# Design variants of a minibinder against a bacterial SIS domain-containing protein

## Sequences and binding site

The target was a SIS domain-containing protein from bacteria, possibly one domain of a longer chain: MGNGGSAATASHMANDFNKLTIVPGQPRFKAIALTDNVPLMTAWGNDTAYENIFVEQLLNFLEPGDVVIGISTSGNSPNVLKALQVAREHGAVTVGFTGRDGGQLKHLVDHCILVPSDHIGQQEDMHMVLDHVIATTLRHLIEQVDRTS

The binder was a minibinder of 84 residues, and its starting sequence was: SEFPEEPSIFEKFLEDLMKARGVKDSEEQIRKAFRVYRVGNKEIFVLPHPDDPEKVVVLIFDEEGAVQVYEIPEEDADEVEKLV

Computed backbone of the complex, before any changes:
């Protein structure tokens, strides 16, 4: 989940976690992006507040042990922070992709990956690079488990 | 084991993702699958390149989780400590 360019990154990450990690004969990731249901985001934004557009969706799907990924270049996006707080309270593993100094998000999540840049374009570019690297690494790990067990 | 290894921030992150897929106790496999270097307060990971088998991707984490990313030829992978 994320706002603006980070919303596009979240949707792309879901694509990559679902597809790029496929190893024939092995279980698949089940990733969803909370940025892909635009009608639902606008319904929550219109009917309650913009800070609720992600957390309300989490409450339909979230289970203990799920991984929840928040993307915020500032690290201070209220809708991302609120969703990650609730995810942690429900026993999920929380992950943050940030820029600059990590903001509040850095102190909230179990794993924070911080791009040390003041330039939003560089932060967004690095988040996409990290998406592809992580997806490739996970596929490699799944292949190694299959071969060495 | 041959020696005690302390888990890195990125190794724990990968382990948690593998657990979410249903793979438990992957920590040792993660450590064996990738080259990890520790220089001062930084950790360096040498990972597969997503598009080019002749290259690797190098992640350099500091103690706060800040990351730097490099692409280098595979033949240079043994010299990654020079990037710090």
């Amino acid at each position: 989940m994320g706002n603006g360019g980070s919303a596009a990154t979240a949707s792309h990450m879901a694509n990559d976690f679902n597809k790029l990690t496929i190893v024939p004969g092995q279980p698949r990731f089940k990733a969803i992006a909370l940025t892909d249901n635009v009608p639902l985001m606008t319904a929550w934004g219109n009917d309650t507040a913009y800070e609720n557009i992600f957390v309300e969706q989490l409450l339909n799907f979230l289970e203990p042990g799920d991984v929840v990924i928040g993307i915020s270049t500032s690290g201070n996006s209220p809708n991302v922070l609120k969703a990650l707080q609730v995810a942690r309270e429900h026993g999920a593993v929380t992950v943050g992709f940030t820029g600059r100094d990590g903001g509040q998000l850095k102190h909230l999540v179990d794993h924070c990956i911080l791009v040390p840049s003041d330039h939003i374009g560089q932060q967004e570019d690095m988040h996409m690079v990290l998406d592809h690297v992580i997806a490739t690494t996970l596929r490699h790990l799944i292949e190694q488990v299959d071969r060495t067990s | 084991s041959e020696f005690p290894e302390e888990p890195s921030i990125f190794e724990k992150f990968l382990e948690d993702l593998m657990k979410a897929r249903g793979v438990k106790d992957s920590e040792e496999q993660i450590r064996k699958a990738f080259r990890v270097y520790r220089v001062g307060n930084k950790e360096i990971f040498v990972l597969p390149h997503p598009d080019d088998p002749e290259k690797v991707v190098v992640l350099i984490f500091d103690e706060e989780g800040a990351v730097q990313v490099y692409e280098i030829p595979e033949e240079d992978a043994d010299e990654v400590e020079k990037l710090v």

SIS domains are a widespread fold found in many proteins that handle phosphosugars. The modelled site combined two kinds of surface. One was a long helical face running from Met126 to Gln144 of the target, rich in Val, Leu and Ile but interrupted by His132, Thr136, Thr137 and His140. The other was a strand region that included Val93, Val95 and the stretch from His111 to Val115. The loop residues Gln26 to Phe29 lay at one margin, and Lys106 supplied a positive charge at another.

The starting binder met this site with helix 1 (Phe10, Phe13, Leu14, Asp16, Leu17, Met18 and Arg21), part of helix 2 and the loop after it, and a set of strands. In strand 4, the binder's Gly65 and Val67 paired backbone to backbone with the target's Leu114.

Both the structures and the outcomes below were computed; no affinity was measured, so every statement about binding is a prediction. Each variant was compared with the baseline, meaning the best design up to that point.

## Strand 4 and the outer side of helix 2

The model suggested that threonine in place of Ala66 left affinity for the target where it was, and the baseline stayed unchanged. Ala66 sat in strand 4, between the two residues that paired with the target's Leu114, and its side chain rested on the target's Pro116. Thr66 kept that contact and also touched Leu114. Nearby, the binder's Phe61 and Val67 moved into contact with the target's Ile113, and Val67 also reached Leu130. The extra contacts brought no predicted gain; a likely reading is that one small side chain simply stood in for another.

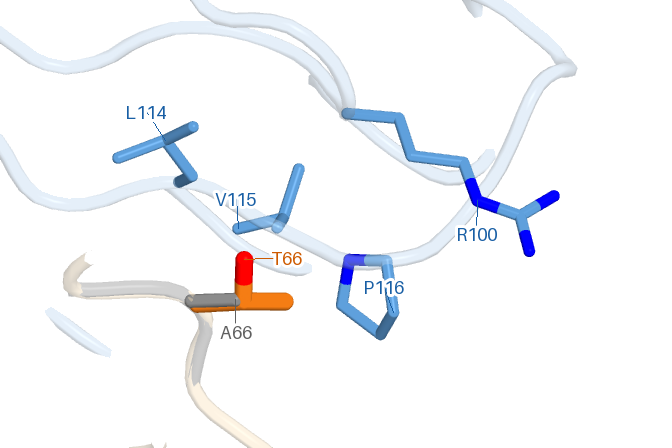
Close-up of threonine in place of Ala66 with the target's Arg100, Leu114, Val115 and Pro116; the old side chain is gray, the new one orange and the target's residues blue. Only one of the repeated predictions is pictured each time, with dashes for its possible hydrogen bonds; the text counts only contacts that most of the models share.

With lysine in place of Glu28, the binder was predicted to bind the target equally well, and the edit was not carried forward. Glu28 lay in helix 2 and held no lasting contact with the target. Lys28 held none either. The edit reversed the side chain's charge, but the target probably lay too far away for that to matter.

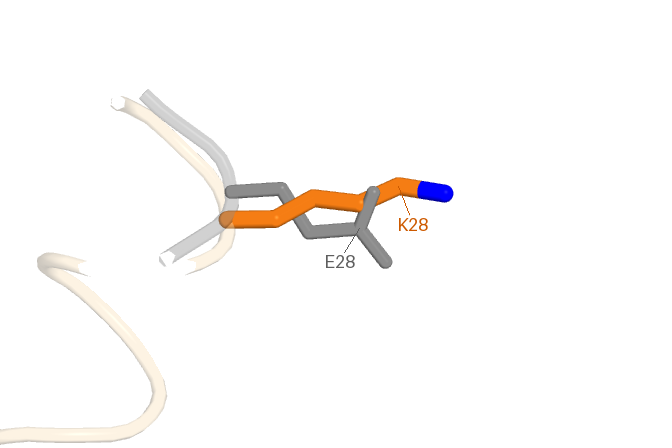
Close-up of lysine in place of Glu28; no target residue is close enough to be drawn.

## Helix 1 and its neighbours

Computed verdict on the variant with leucine in place of Ala20 and methionine in place of Ala66: impaired binder, by a plain margin. The baseline was kept. Ala20, in helix 1, had only brushed the target's Gly65 and Val67, while Ala66 rested on the target's Pro116. Neither new side chain could be placed with confidence, so the new contacts are unknown. Both edits put a much longer side chain where a small one had been, and crowding may explain the loss. The pair does not show which edit did the harm.

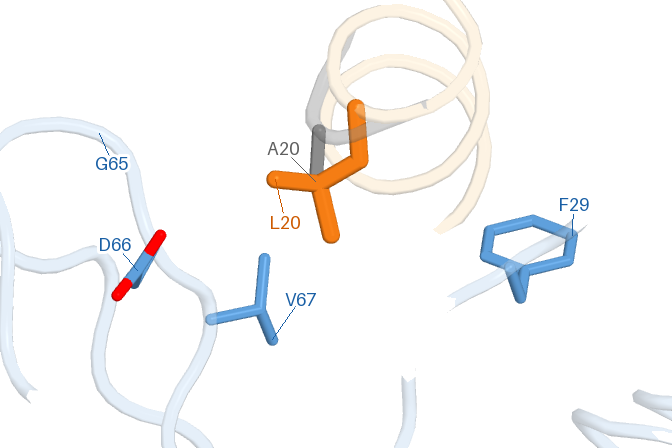
Close-up of leucine in place of Ala20 with the target's Phe29, Gly65, Asp66 and Val67.

Engineered into the baseline, the edit to glycine in place of Leu17 was predicted to loosen binding to the target by a large margin, and it was dropped. Leu17 sat in the middle of helix 1, with its side chain against the target's Val67 and Leu138. The position of Gly17 in the complex was not modelled with confidence. Glycine has no side chain to offer, so the likeliest cause is the loss of the hydrophobic group that had covered those two residues.

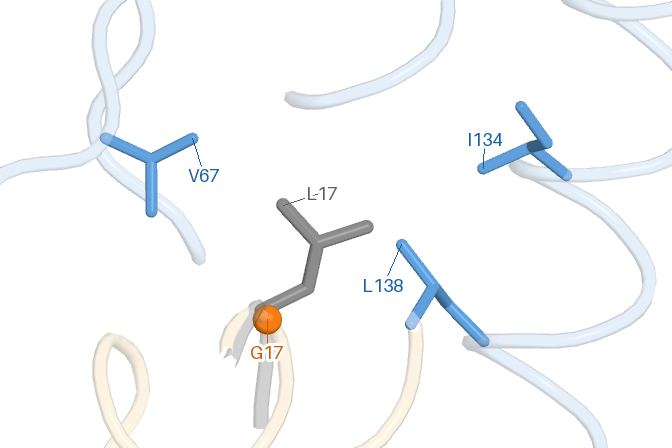
Close-up of glycine in place of Leu17 with the target's Val67, Ile134 and Leu138.

The model suggested that aspartate in place of Glu43 left affinity for the target where it was, and the baseline stood. Glu43 was in strand 2 and had no steady partner on the target; Asp43 had none either. The edit kept the negative charge and only shortened the side chain, which fits a position that appears to take no direct part in binding.

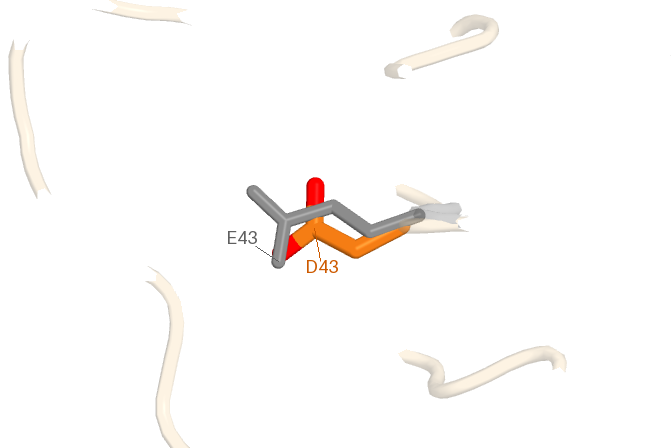
Close-up of aspartate in place of Glu43; no target residue is close enough to be drawn.

With glutamate in place of Phe10 and leucine in place of Ile30, the binder was predicted to bind the target far worse, and the baseline was retained. Phe10, in helix 1, had rested on the target's Ile134, and Ile30, in helix 2, on the target's Leu141. Neither replacement had a reliable modelled position. Glutamate puts a charge where an aromatic ring had met a hydrophobic residue, which is probably unfavourable. Leucine for isoleucine is the milder change in chemistry, but the two effects were not separated.

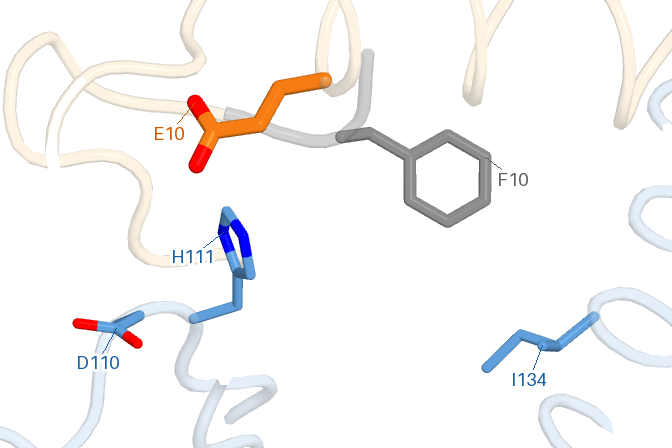
Close-up of glutamate in place of Phe10 with the target's Asp110, His111 and Ile134.

## The strands facing the target's helix

Computed verdict on the variant with serine in place of Val57 and histidine in place of Val69: improved binder, by a plain margin. Both edits were carried forward into a new baseline. Val57, in strand 3, had touched the target's Val133, and Ser57 still did. Val69, in strand 4, had touched Met126; His69 kept that contact and added Val129. Elsewhere, the binder's Ile9 reached the target's His111, while Phe61 and Val67 reached Ile113. The larger histidine may have covered more of the helix, but the gain belongs to the pair and cannot be assigned to either edit.

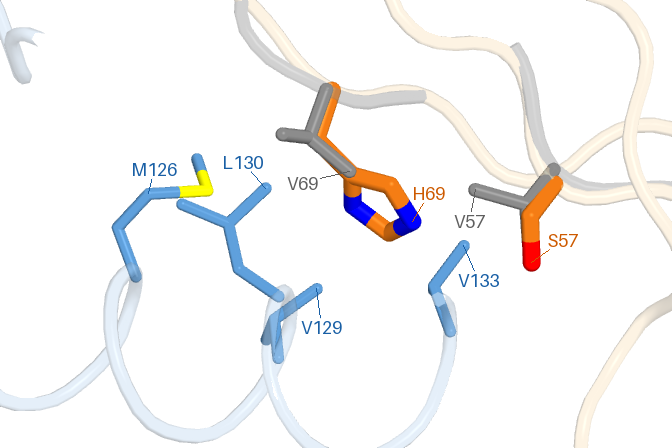
Close-up of histidine in place of Val69 and serine in place of Val57 with the target's Met126, Val129, Leu130 and Val133.

Engineered into this new baseline, the edit to glycine in place of Ala66 was predicted to preserve binding to the target, and it was not adopted. Ala66 had rested on the target's Pro116. Gly66 came only marginally close to Pro116 and Leu114. The alanine methyl group was apparently worth little here, since removing it made no clear difference.

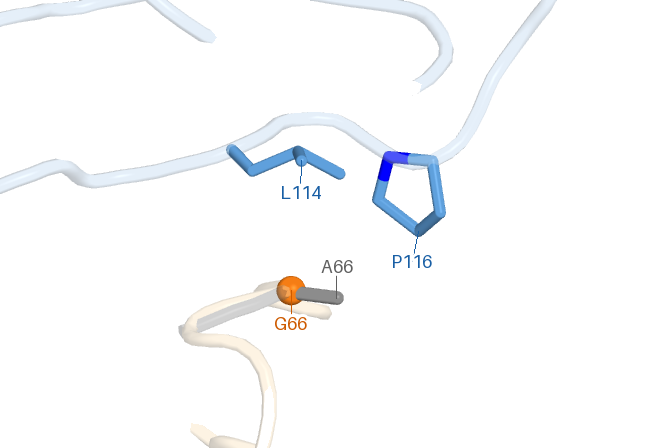
Close-up of glycine in place of Ala66 with the target's Leu114 and Pro116.

The model suggested that tyrosine in place of Leu47 and isoleucine in place of Glu64 left affinity for the target plainly lower than before, so the baseline stayed. Leu47, in strand 2, had met the target's Val133, and Tyr47 still did. Glu64, in a loop, had formed a salt bridge with the target's Lys106, whereas Ile64 made only a faint contact with Cys112. The binder's Leu59 gained Val133, but Pro48 lost His140, and Pro50 lost both His132 and Val133. Isoleucine carries no charge to pair with Lys106, which may account for part of the loss; the share due to Tyr47 is unknown.

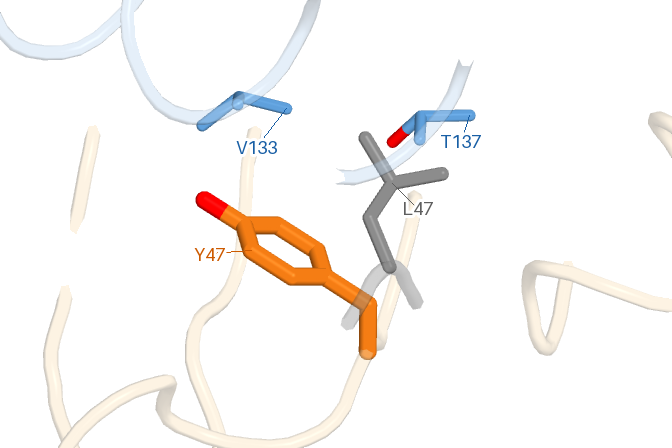
Close-up of tyrosine in place of Leu47 with the target's Val133 and Thr137.

With isoleucine in place of Ser57, the binder was predicted to bind the target worse, by a plain margin, and Ser57 was kept. Both side chains touched the target's Val133, so the direct contact does not explain the result. The change appeared nearby, where the binder's Leu59 and Val67 both lost contact with the target's Leu130. The bulkier isoleucine may have pushed these neighbours out of place.

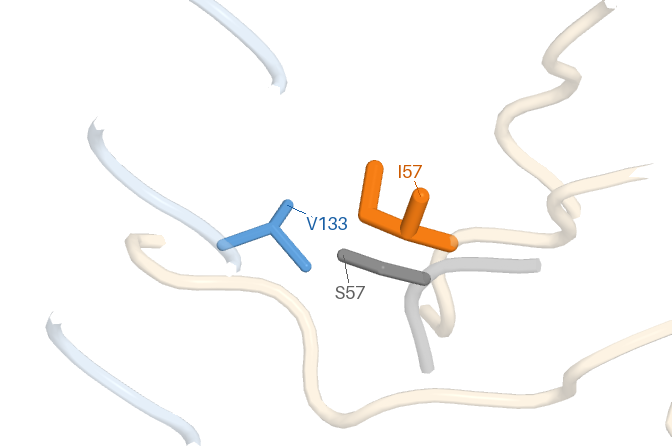
Close-up of isoleucine in place of Ser57 with the target's Val133.

## The helix 1 core and the turn into helix 2

Computed verdict on the variant with glutamate in place of Met18 and histidine in place of Phe61: impaired binder, by a large margin. The baseline was unchanged. Met18, in helix 1, had covered the target's Leu138, Leu141 and Ile142; Glu18 kept only Leu141. Phe61, in strand 3, had rested on the target's Ile113, and His61 found no stable partner. The binder's Leu14 gained Leu138, and Arg21 gained the target's Arg28, without rescuing the prediction. A charged side chain is a poor match for such a hydrophobic patch, a probable factor, though the edits were made together.

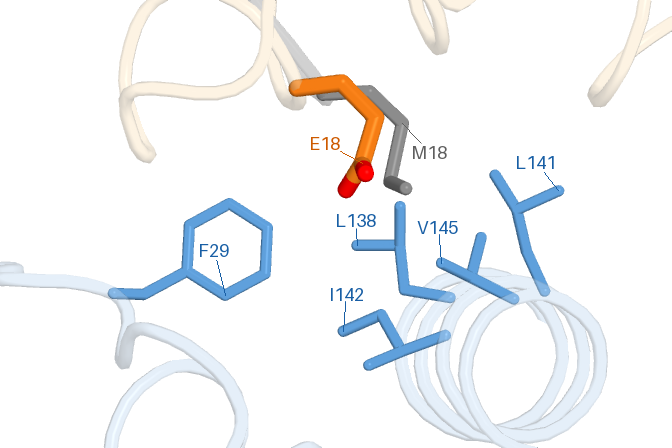
Close-up of glutamate in place of Met18 with the target's Phe29, Leu138, Leu141, Ile142 and Val145.

Engineered into the baseline, the edit to tyrosine in place of Leu14 was predicted to loosen binding to the target by a plain margin, and it was discarded. Leu14, in helix 1, had touched the target's Thr137. Tyr14 touched more: Ile134, Thr137, Leu138 and Leu141. Its neighbours paid for this, as the binder's Ile9 lost His111, Phe10 lost Ile134 and Phe13 lost Ile113. The larger side chain probably took space that the rest of the helix had been using.

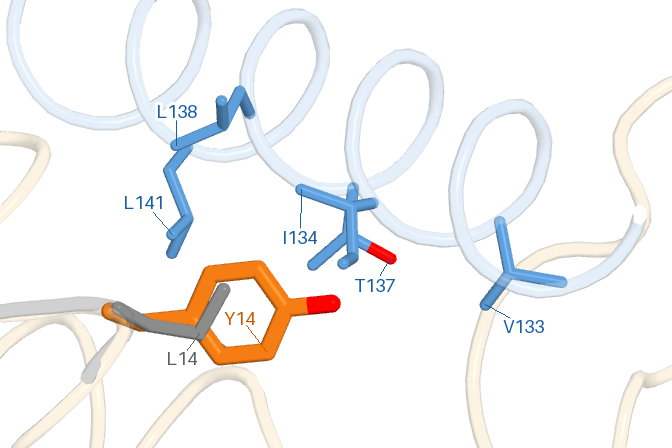
Close-up of tyrosine in place of Leu14 with the target's Val133, Ile134, Thr137, Leu138 and Leu141.

The model suggested that isoleucine in place of Phe34 left affinity for the target plainly higher than before, and this variant became the baseline. Residue 34 lay in the loop after helix 2. Phe34 had rested on the target's Thr137, whereas Ile34 sat against Leu141. The backbone of the binder's Ala33 also formed a hydrogen bond with the target's His140. A smaller aliphatic side chain may simply have fitted better beside Leu141 than the aromatic ring did.

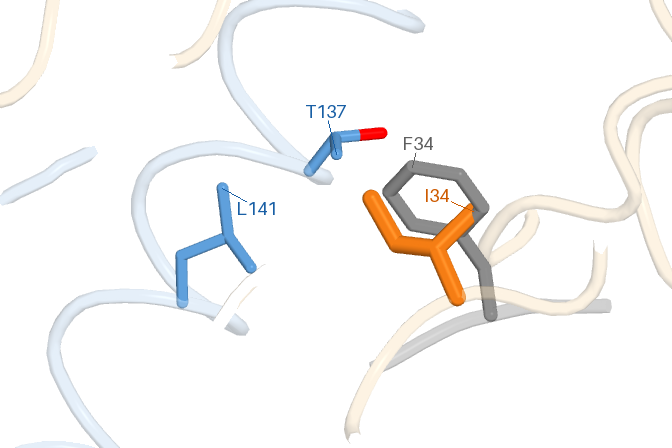
Close-up of isoleucine in place of Phe34 with the target's Thr137 and Leu141.

With isoleucine in place of Gln29, the binder was predicted to bind the target better, again by a plain margin, and the edit was carried forward. Gln29, in helix 2, had made only slight contact with the target's Leu141 and Val145. Ile29 lay firmly against both and also met Gln144. Two contacts disappeared: the binder's Ile9 with His111, and the hydrogen bond from Ala33's backbone to His140. The gain was predicted despite them, plausibly because a hydrophobic side chain suits Leu141 and Val145 better than a polar amide.

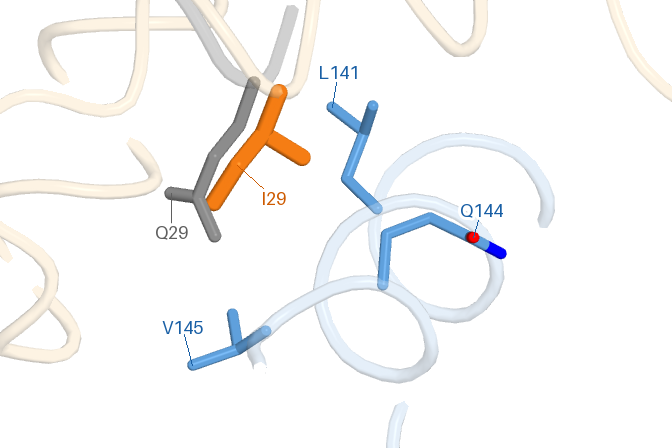
Close-up of isoleucine in place of Gln29 with the target's Leu141, Gln144 and Val145.

## The strand loops, the C-terminal end and the helix 1 margin

Computed verdict on the variant with asparagine in place of Pro50 and leucine in place of Phe61: impaired binder, by a plain margin. The baseline was kept. Pro50, in a loop, had touched the target's His132 and Val133; Asn50 touched Thr136 instead. Phe61 had rested on Ile113, but Leu61 made no lasting contact. The binder's Phe13, Leu59 and Val67 gained Phe97, Val133 and Val115 respectively, while Ser57 lost Val133. Leucine is smaller than phenylalanine and may not have filled the space beside Ile113, though the effect of Asn50 cannot be separated from it.

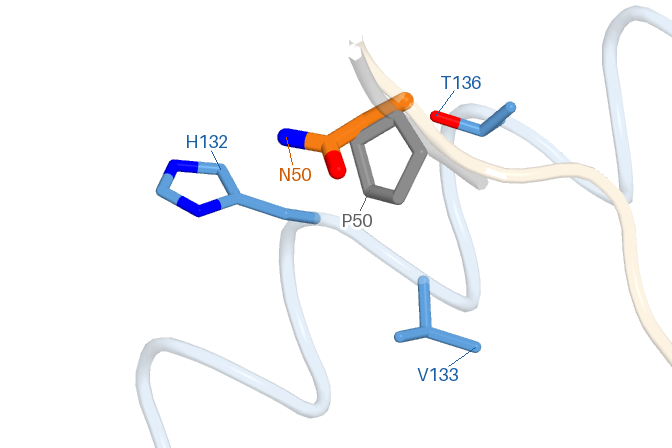
Close-up of asparagine in place of Pro50 with the target's His132, Val133 and Thr136.

Engineered into the baseline, the edit to glutamate in place of Lys82 was predicted to preserve binding to the target, and it was not taken up. Lys82 lay in a loop near the C-terminal end and had no steady contact with the target, and neither did Glu82. As with residue 28, a reversed charge seemed to have no close partner to act on.

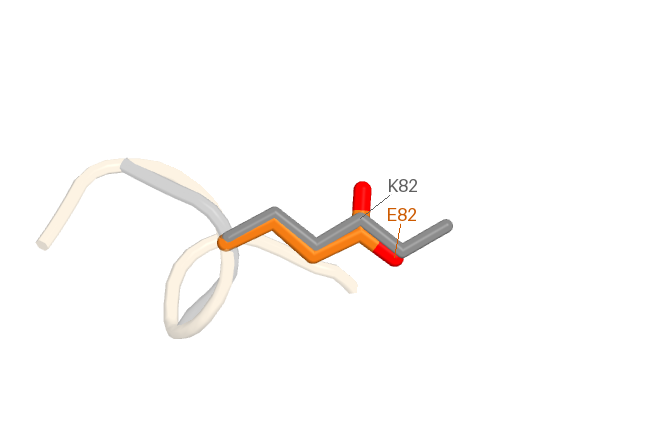
Close-up of glutamate in place of Lys82; no target residue is close enough to be drawn.

The model suggested that aspartate in place of Arg21 and aspartate in place of Leu47 left affinity for the target far lower than before, and the baseline stood. Arg21, near the end of helix 1, had rested on the target's Pro27, Phe29 and Ile142, and its side chain had formed hydrogen bonds with Gln26 and with the backbone of Pro27. Leu47 had met Val133. No reliable placement was obtained for either aspartate. Aspartate is much shorter than arginine and opposite in charge, so it probably could not replace those contacts. How much Asp47 added is unresolved.

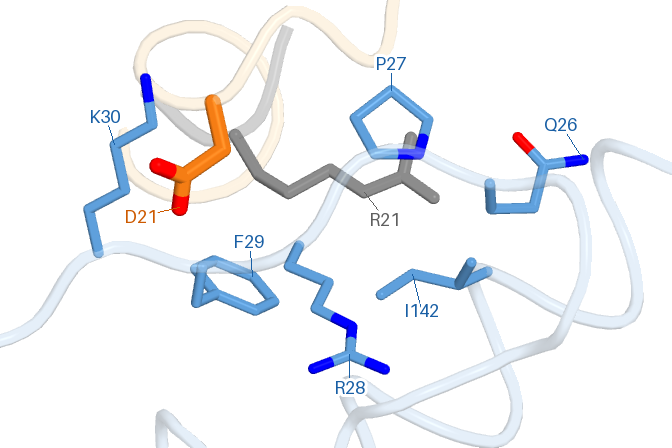
Close-up of aspartate in place of Arg21 with the target's Gln26, Pro27, Arg28, Phe29, Lys30 and Ile142.

## The final complex

The best design overall was the variant that added Ile29 to Ser57, His69 and Ile34. It was predicted to bind far better than the starting design, and its interface was modelled with confidence. Its sequence was: SEFPEEPSIFEKFLEDLMKARGVKDSEEIIRKAIRVYRVGNKEIFVLPHPDDPEKVSVLIFDEEGAVQHYEIPEEDADEVEKLV

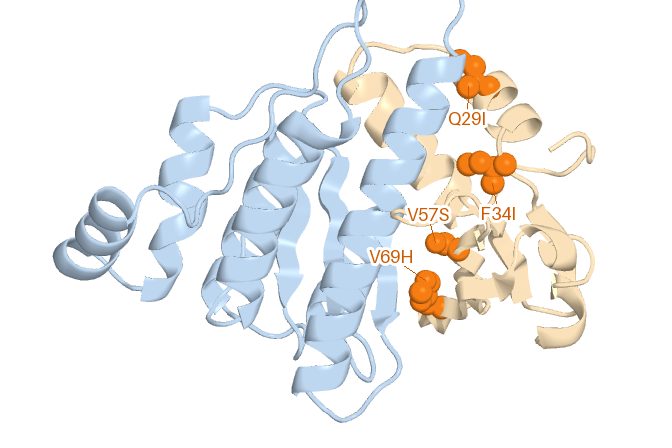
The whole final complex, with the target in pale blue, the binder in pale orange and the side chains that differ from the start as orange spheres.

## What this target wants from a binder

The predictions favored a hydrophobic helix 1 laid against the target's helical face and the neighbouring strands. Leu17 gave the clearest evidence, since glycine there was costly on its own. Leu14 appeared to need a side chain of moderate size, as tyrosine touched more of the target yet scored as a weaker binder. Phe10 and Met18 also seemed to call for uncharged, hydrophobic groups, although glutamate was tried at each only alongside a second edit. Phe13 was never varied; its modelled contacts with Val95, His111, Ile113 and Ile134 suggest a similar role.

At helix 2 and the loop after it, isoleucine was favored at both 29 and 34, each shown by a single edit, where the target offers Leu141 and, for residue 29, Val145.

In the strands, small residues sufficed at position 66: alanine, threonine and glycine were predicted to be equivalent, while methionine appeared only in a losing pair. Serine was preferred to isoleucine at 57, and His69 belonged to a winning pair whose credit remains shared. Phe61, Leu47 and Pro50 are best kept for now, because every replacement tried came in a pair that lost.

At the margins, the models point to a long, positively charged side chain at 21 for the Gln26 to Phe29 loop, and a negative one at 64 to face Lys106. Both lessons rest on paired edits. Residues 28, 43 and 82 seemed free to vary, at least for the single changes tried.

The main things to avoid, on these predictions, are charge against the target's Leu, Ile and Val surface, loss of side chains that cover it, and added bulk that displaces neighbouring contacts. A new contact alone was not a reliable sign of a better binder.